# Side-chain swaps in a minibinder against a tail assembly chaperone

The target was a tail assembly chaperone from Paracoccaceae.

Target sequence: MQLNDILADAQDQDRGRDFELVDPLTGKPCGITLRIAGPDSATQHRARLALTDELAEMSDHDGRVSAADAEKARLNNLARCVLGWHILEDGKPLPFNHANVLRLLKGGQWVQAQVDAFAADRAAFKGERA

Starting binder sequence: SRLDEILSKFTDEYYRNLFAVVKMVVRAAEQNPGDIYLIMNVVTLSKLYLSVVEEKEDPENAEEKKLLIEALKEIIEEYERKLQ

Predicted complex (target, then binder):
């Protein structure tokens, strides 16, 4: 393994992989696809830096963050891992932006769990780009 | 791996798809053992799937239903210990 292999892998992870959400009630892909940056991507690196800054801003004078603020910071961090999507609302394509990604993530724990797992799974980002 | 072996036993699309999601969530937690949220995701999602599957009447796939329930219970027990 050489340095250029490591750097090329990180660039590939920054282009992301498509992930389709599975509906837990039907066991089938639900038609929502997210493009997610990998764990070693520049995108996730910037997200971790933003998370550190956000937690510092939310901290009280004792350095503590409320459970609600910690959850908000975690969801913001997870949303920053999403590079794009295909999703409908009322039959129309939903614009890709941070506020709308947060709306999706807040829509259910099953959404958060799947996106969080995919974004953290290094094995999912090995091999050919989708 | 043990999860890949279990996944290969499912032929019904429903049970296979649910376990594939569980495998993905477990794999992420295994690769990041210090991330408490990934461990919590394993427990939360596995309990959700256990609840849904236990209520499902599926006599045609009774063996695969039983297999998934057993696998989910084992995974929940293992990962709850990690949250102590």
């Amino acid at each position: 393994m050489q340095l250029n292999d490591i750097l090329a892998d990180a660039q590939d992870q920054d282009r992301g992989r498509d992930f389709e959400l599975v509906d837990p009630l039907t066991g089938k892909p639900c038609g929502i696809t997210l493009r997610i940056a990998g764990p070693d991507s520049a995108t996730q690196h910037r997200a971790r830096l933003a998370l550190t800054d956000e937690l510092a801003e939310m901290s009280d004078h004792d350095g503590r963050v409320s459970a609600a603020d910690a959850e908000k910071a975690r969801l913001n961090n997870l949303a920053r891992c999403v590079l794009g999507w295909h999703i409908l609302e009322d039959g129309k394509p939903l614009p890709f932006n941070h506020a709308n990604v947060l709306r999706l993530l807040k829509g259910g724990q099953w959404v958060q769990a799947q996106v969080d797992a995919f974004a953290a799974d290094r094995a999912a980002f090995k091999g050919e780009r989708a | 791996s043990r999860l890949d072996e279990i996944l290969s036993k499912f032929t019904d699309e429903y049970y296979r798809n649910l376990f594939a999601v569980v495998k993905m969530v477990v794999r992420a937690a295994e690769q990041n053992p210090g991330d408490i949220y990934l461990i919590m995701n394993v427990v939360t999602l596995s309990k959700l799937y256990l609840s849904v599957v236990e209520e499902k009447e599926d006599p045609e796939n009774a063996e695969e239903k039983k297999l998934l329930i057993e696998a989910l219970k084992e995974i929940i027990e293992e990962y709850e210990r990690k949250l102590q």

Nothing here was measured: the structures were predicted, and every statement about binding was inferred from them.

## Q to E at position 31, L to V at 38, T to I at 44

Together, these swaps were predicted to be highly damaging. In the binder's second helix, Q31 had hydrogen-bonded to target D121, whereas E31 set a negative charge beside that aspartate. In the third helix, V38 only grazed target D116 and A120, which leucine had rested against, and I44 lost touch with target Q109. Any of these changes could have contributed.

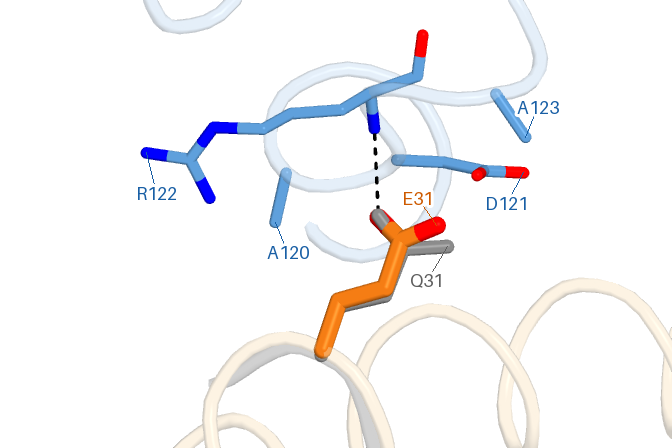
Q to E at position 31 near target D121 and R122, with the old side chain gray, the new one orange and target residues blue. Dashes in these pictures mark polar contacts in a single prediction; the text follows the consensus of the predictions, so the two can differ.

## L to N at position 18, Y to D at 37, N to M at 41

The modelled interaction got weaker. Binder L18 had lain against target P24 and G27, and Y37 against target R74, but their smaller, more polar replacements hardly reached these partners. M41 still touched target A113, yet lacked asparagine's hydrogen bond to target D116. The starting design remained the baseline.

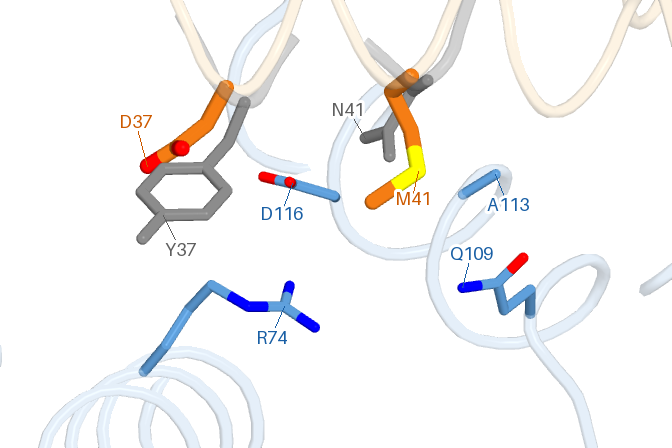
N to M at position 41 and Y to D at 37, with target R74, A113 and D116.

## Q to R at position 31, L to R at 38, L to Y at 48

This variant was predicted to be tolerated, with no clear gain, and was not kept. Binder R31 and R38 formed salt bridges with target D121 and D116, respectively, while Y48 touched target P24 as leucine had. However, position 31 lost its hydrogen bond to the target's R122 backbone, and binder N32 lost its bond to the A120 backbone. Gains and losses may have cancelled.

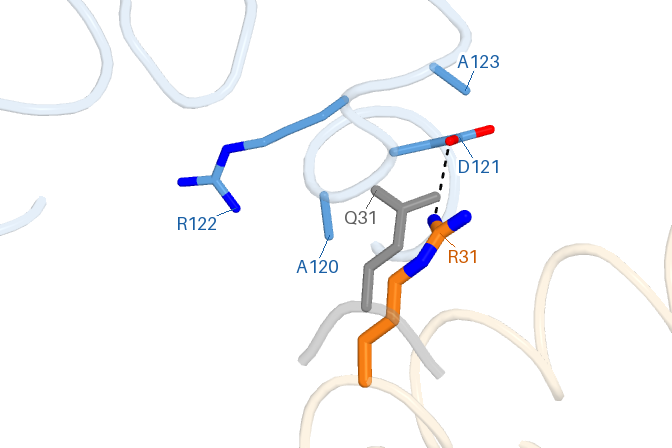
Q to R at position 31, with target A120, D121, R122 and A123.

## A to K at position 28

This swap was expected to hurt badly, and the variant could not be placed on the target with confidence. Binder A28, in the second helix, had nestled against target A117 and A120. Facing alanines let helices approach closely, so there was probably no room for a long, charged lysine.

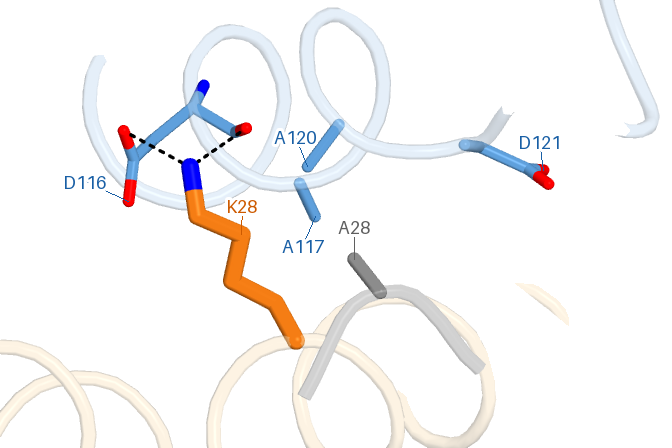
A to K at position 28, with target D116, A117, A120 and D121.

## N to L at position 17

The predicted effect was negative. Binder N17 had hydrogen-bonded to the backbone of G27, in a target loop. Leucine touched target G27 and K28, but its hydrocarbon side chain could not make that bond. The polar contact seems to have been worth more than the added packing.

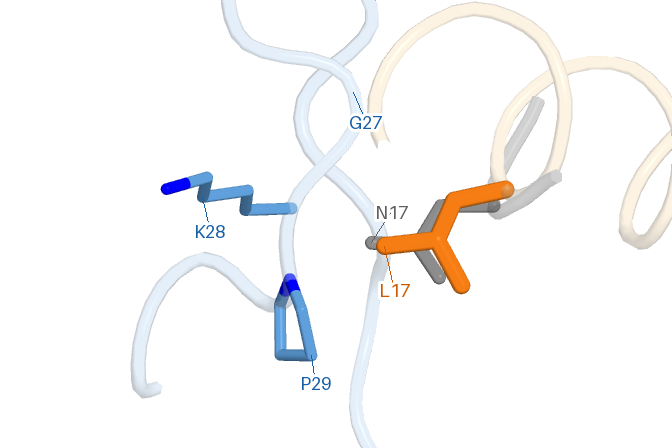
N to L at position 17, with target G27, K28 and P29.

## V to M at position 21, A to R at 28, T to Q at 44

The modelled interaction got much weaker, and no reliable binding arrangement emerged. Binder V21 had fitted against target V22 and Q114, and T44 against target Q109. All the replacements were longer. Arginine at the binder's tight position 28 was the likeliest cause, given the lysine result, but it was not tested alone.

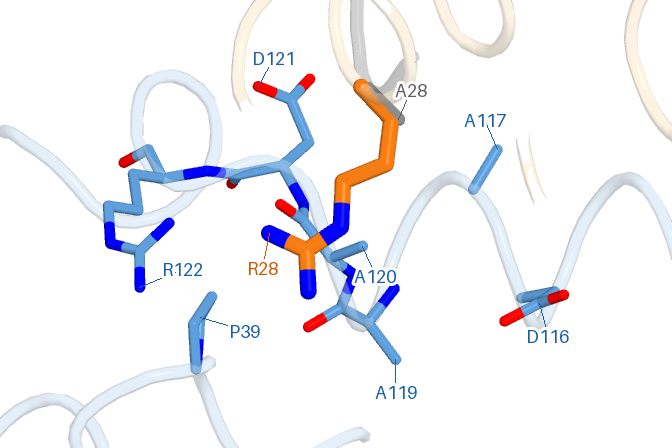
A to R at position 28, with the variant laid onto the earlier design's pose near target A117, A120 and D121.

## L to Q at position 38, E to K at 54

This pair was predicted to be advantageous and became the baseline. Binder Q38 kept leucine's contact with target A120 and added a hydrogen bond to target D116. An amide suits a spot bordered by both a methyl group and a carboxylate. Binder L45 also gained contact with target A113.

Position 54, further along the third helix, had no stable contact with either side chain. That made Q38 the more plausible cause, although the swaps were never separated.

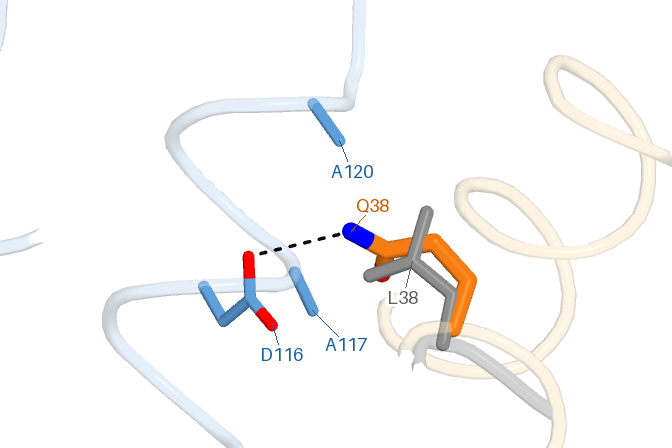
L to Q at position 38, with target D116, A117 and A120.

## Y to R at position 14, Q to N at 38

These swaps were expected to hurt considerably. Binder Y14 had lain against T26 and G27 in the target loop, which arginine only brushed. Binder N38 kept an amide but was one carbon shorter than glutamine, and it lost the hydrogen bond to target D116 and most contact with A120. Both the ring and the reach may have mattered.

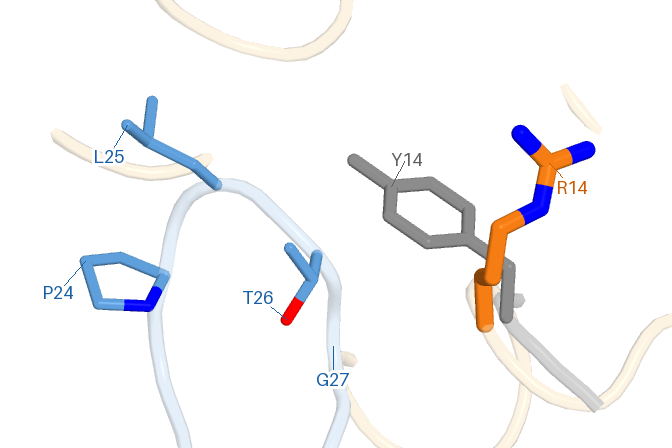
Y to R at position 14, with target P24, L25, T26 and G27.

## Q to S at position 31

Serine made the modelled interaction weaker. Binder Q31 had rested against target D121 and hydrogen-bonded to it and to the R122 backbone, whereas S31 made no lasting contact. Serine can form hydrogen bonds too, but was apparently too short to do so here.

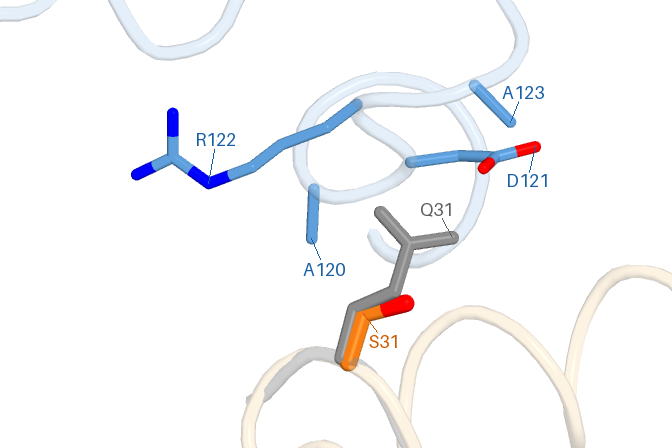
Q to S at position 31, with target A120, D121, R122 and A123.

## L to I at position 48

The predicted effect was positive, and this variant became the baseline. In the preceding baseline, binder L48 in the third helix had touched target W110. Isoleucine kept that contact and added target Q109, while the distant binder Q31 gained a hydrogen bond to the target's A123 backbone. The two side chains are equal in size, so branching nearer the backbone probably gave a better fit.

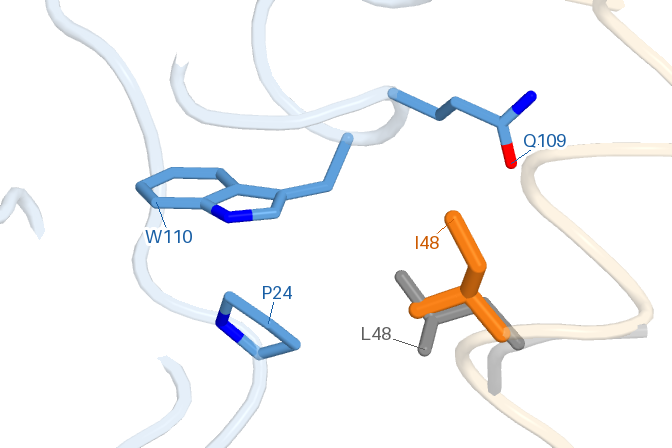
L to I at position 48, with target P24, Q109 and W110.

## V to G at position 25, Q to L at 38

This combination was predicted to be very damaging. Binder V25 had covered target A117, which glycine scarcely touched, and glycine also tends to destabilize helices. Binder L38 still met target D116 and A120, but without the hydrogen bond. Binder Y14 and L18 lost their contacts with target P24 as well, suggesting that the disturbance spread along the second helix.

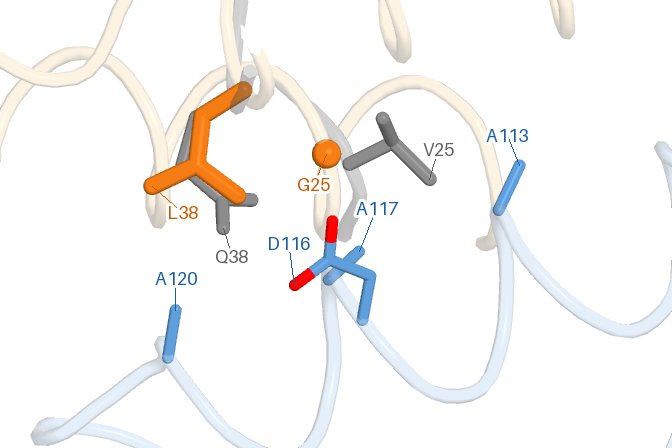
Q to L at position 38 and V to G at 25, with target D116, A117 and A120.

## R to M at position 27, Q to F at 38

The modelled interaction became far weaker. Binder R27 had formed a salt bridge with target D121 and leaned on A123, and neutral methionine did neither. Binder F38 lay against target D116 and A120 without hydrogen bonding, and Q31 lost its hold on target D121 and R122. A new salt bridge from binder D35 to target R74 evidently did not compensate.

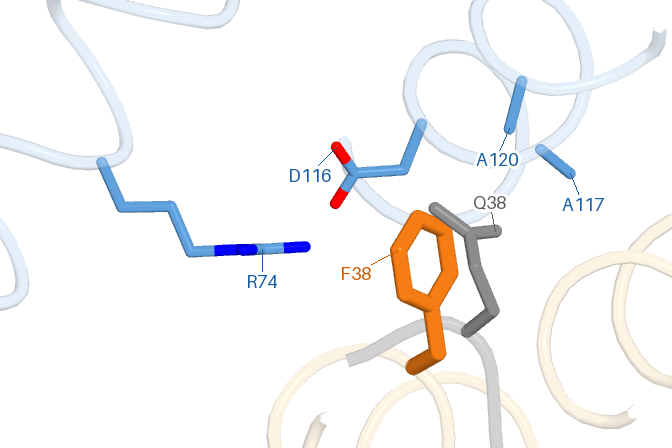
Q to F at position 38, with target R74, D116, A117 and A120.

## M to Q at position 40, Y to F at 49, L to M at 68

These swaps were expected to help, and all were carried into the new baseline. Binder positions 40 and 68, in the third and fourth helices, had no persistent target contact before or after. F49 lacked tyrosine's hydroxyl but kept a ring against target P24, a suitably nonpolar partner. Binder L45 gained contact with target Q114. These small differences did not clearly explain the improvement.

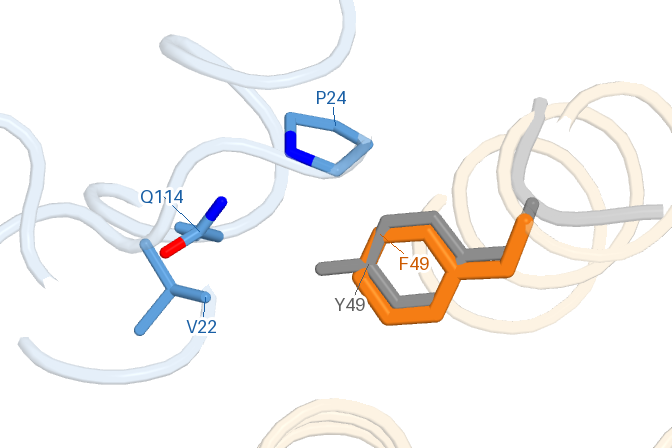
Y to F at position 49, with target V22, P24 and Q114.

## Y to Q at position 14, L to K at 45

The predicted effect was strongly negative, and the complex could not be modelled with confidence. In the baseline, binder Y14 lay against target T26 and G27 and hydrogen-bonded to the P24 backbone. Binder L45 sat against target W110, A113 and Q114. Burying lysine's charge there would probably be costly, though losing the tyrosine may also have contributed.

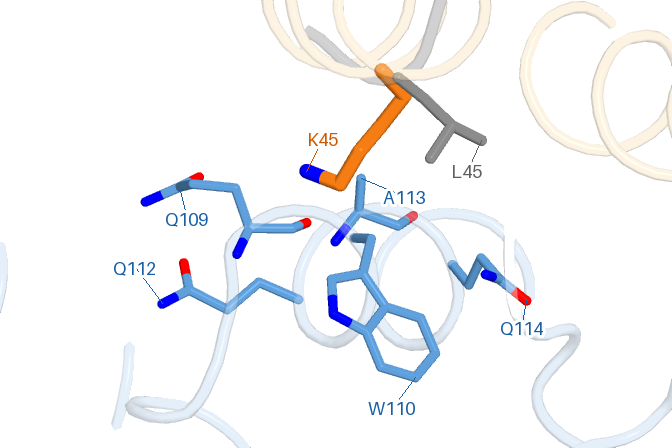
L to K at position 45, with the variant laid onto the earlier design's pose near target W110, A113 and Q114.

## Q to L at position 31

Leucine was predicted to be damaging. It still touched target D121, but gave up glutamine's hydrogen bonds to that residue and to the R122 and A123 backbone. Binder A28 also lost contact with target A120 and D121. Together with the serine result, this suggested that the position needed both reach and polarity.

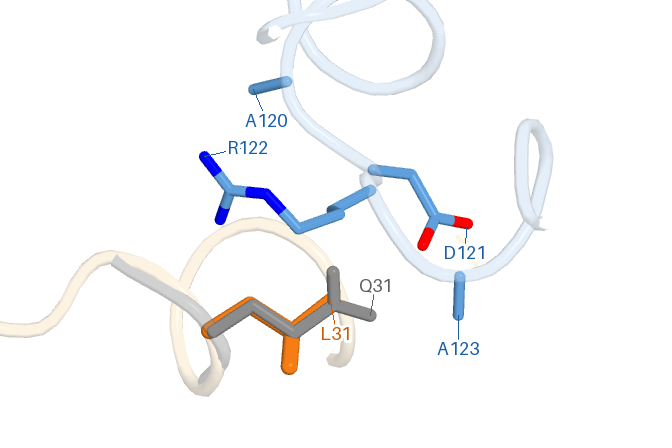
Q to L at position 31, with target A120, D121, R122 and A123.

## E to Q at position 13

The modelled interaction was essentially unchanged, and the swap was not kept. Binder E13, in the second helix, had only skimmed target K28, and glutamine made no regular contact. Although the original charges were complementary, such a marginal pairing apparently contributed little.

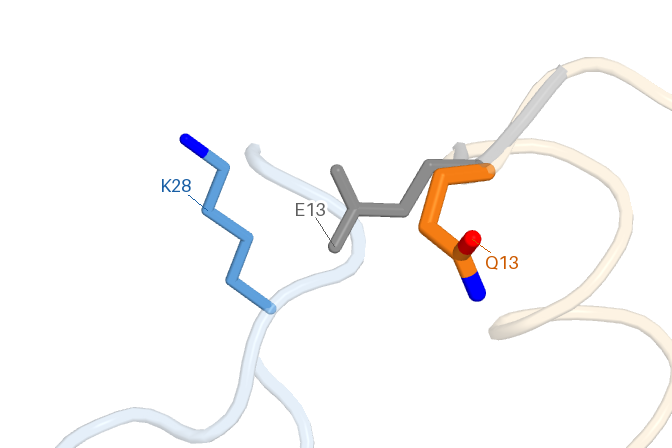
E to Q at position 13, with target K28.

## Q to E at position 31, Q to D at 38

This pair was expected to hurt. Binder E31 kept a hydrogen bond to the target's R122 backbone, but lost those to D121 and A123 and brought a like charge close to D121. Binder D38 similarly replaced a hydrogen bond to target D116 with an encounter between negative charges. Repulsion and lost bonding plausibly acted together.

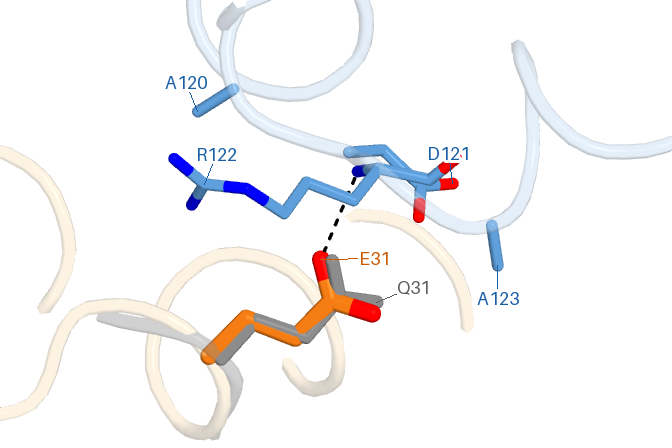
Q to E at position 31, with target A120, D121, R122 and A123.

## The overall best design

The best design was the baseline carrying L to Q at position 38, M to Q at 40, L to I at 48, Y to F at 49, E to K at 54 and L to M at 68. Its modelled interaction was much stronger than the starting design's, and its interface was predicted with confidence.

Final binder sequence: SRLDEILSKFTDEYYRNLFAVVKMVVRAAEQNPGDIYQIQNVVTLSKIFLSVVKEKEDPENAEEKKLMIEALKEIIEEYERKLQ

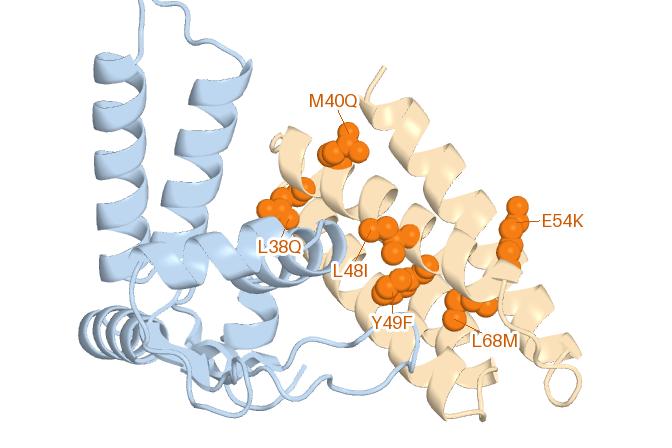
The whole final complex, with the target pale blue, the binder pale orange and side chains that differ from the start as orange spheres.

## What this target wants from a binder

The predictions favored a nonpolar center on the binder's second and third helices. Binder A28 fitted closely against target A117 and A120, with V21, M24 and V25 covering the neighboring surface. Binder L45 and I48 met target W110, and isoleucine outperformed leucine at 48. Along the target loop from V22 to K28, the best design used binder Y14, L18 and F49 for packing and N17 for backbone hydrogen bonding.

Around the target's aspartates, the predictions favored hydrogen-bond donors with enough reach: binder Q31 and R27 at target D121, and binder Q38 and N41 at target D116. The evidence was most direct for positions 17, 28, 31 and 48, which were changed alone. The other preferences rested on combined swaps or on contacts.

The predictions argued against long side chains at binder position 28, leucine at 17, and short or nonpolar residues at 31. Less directly, they also disfavored glycine at 25, a charge at 45, loss of the ring at 14, and acidic residues at 31 or 38, facing the target's own negative charges.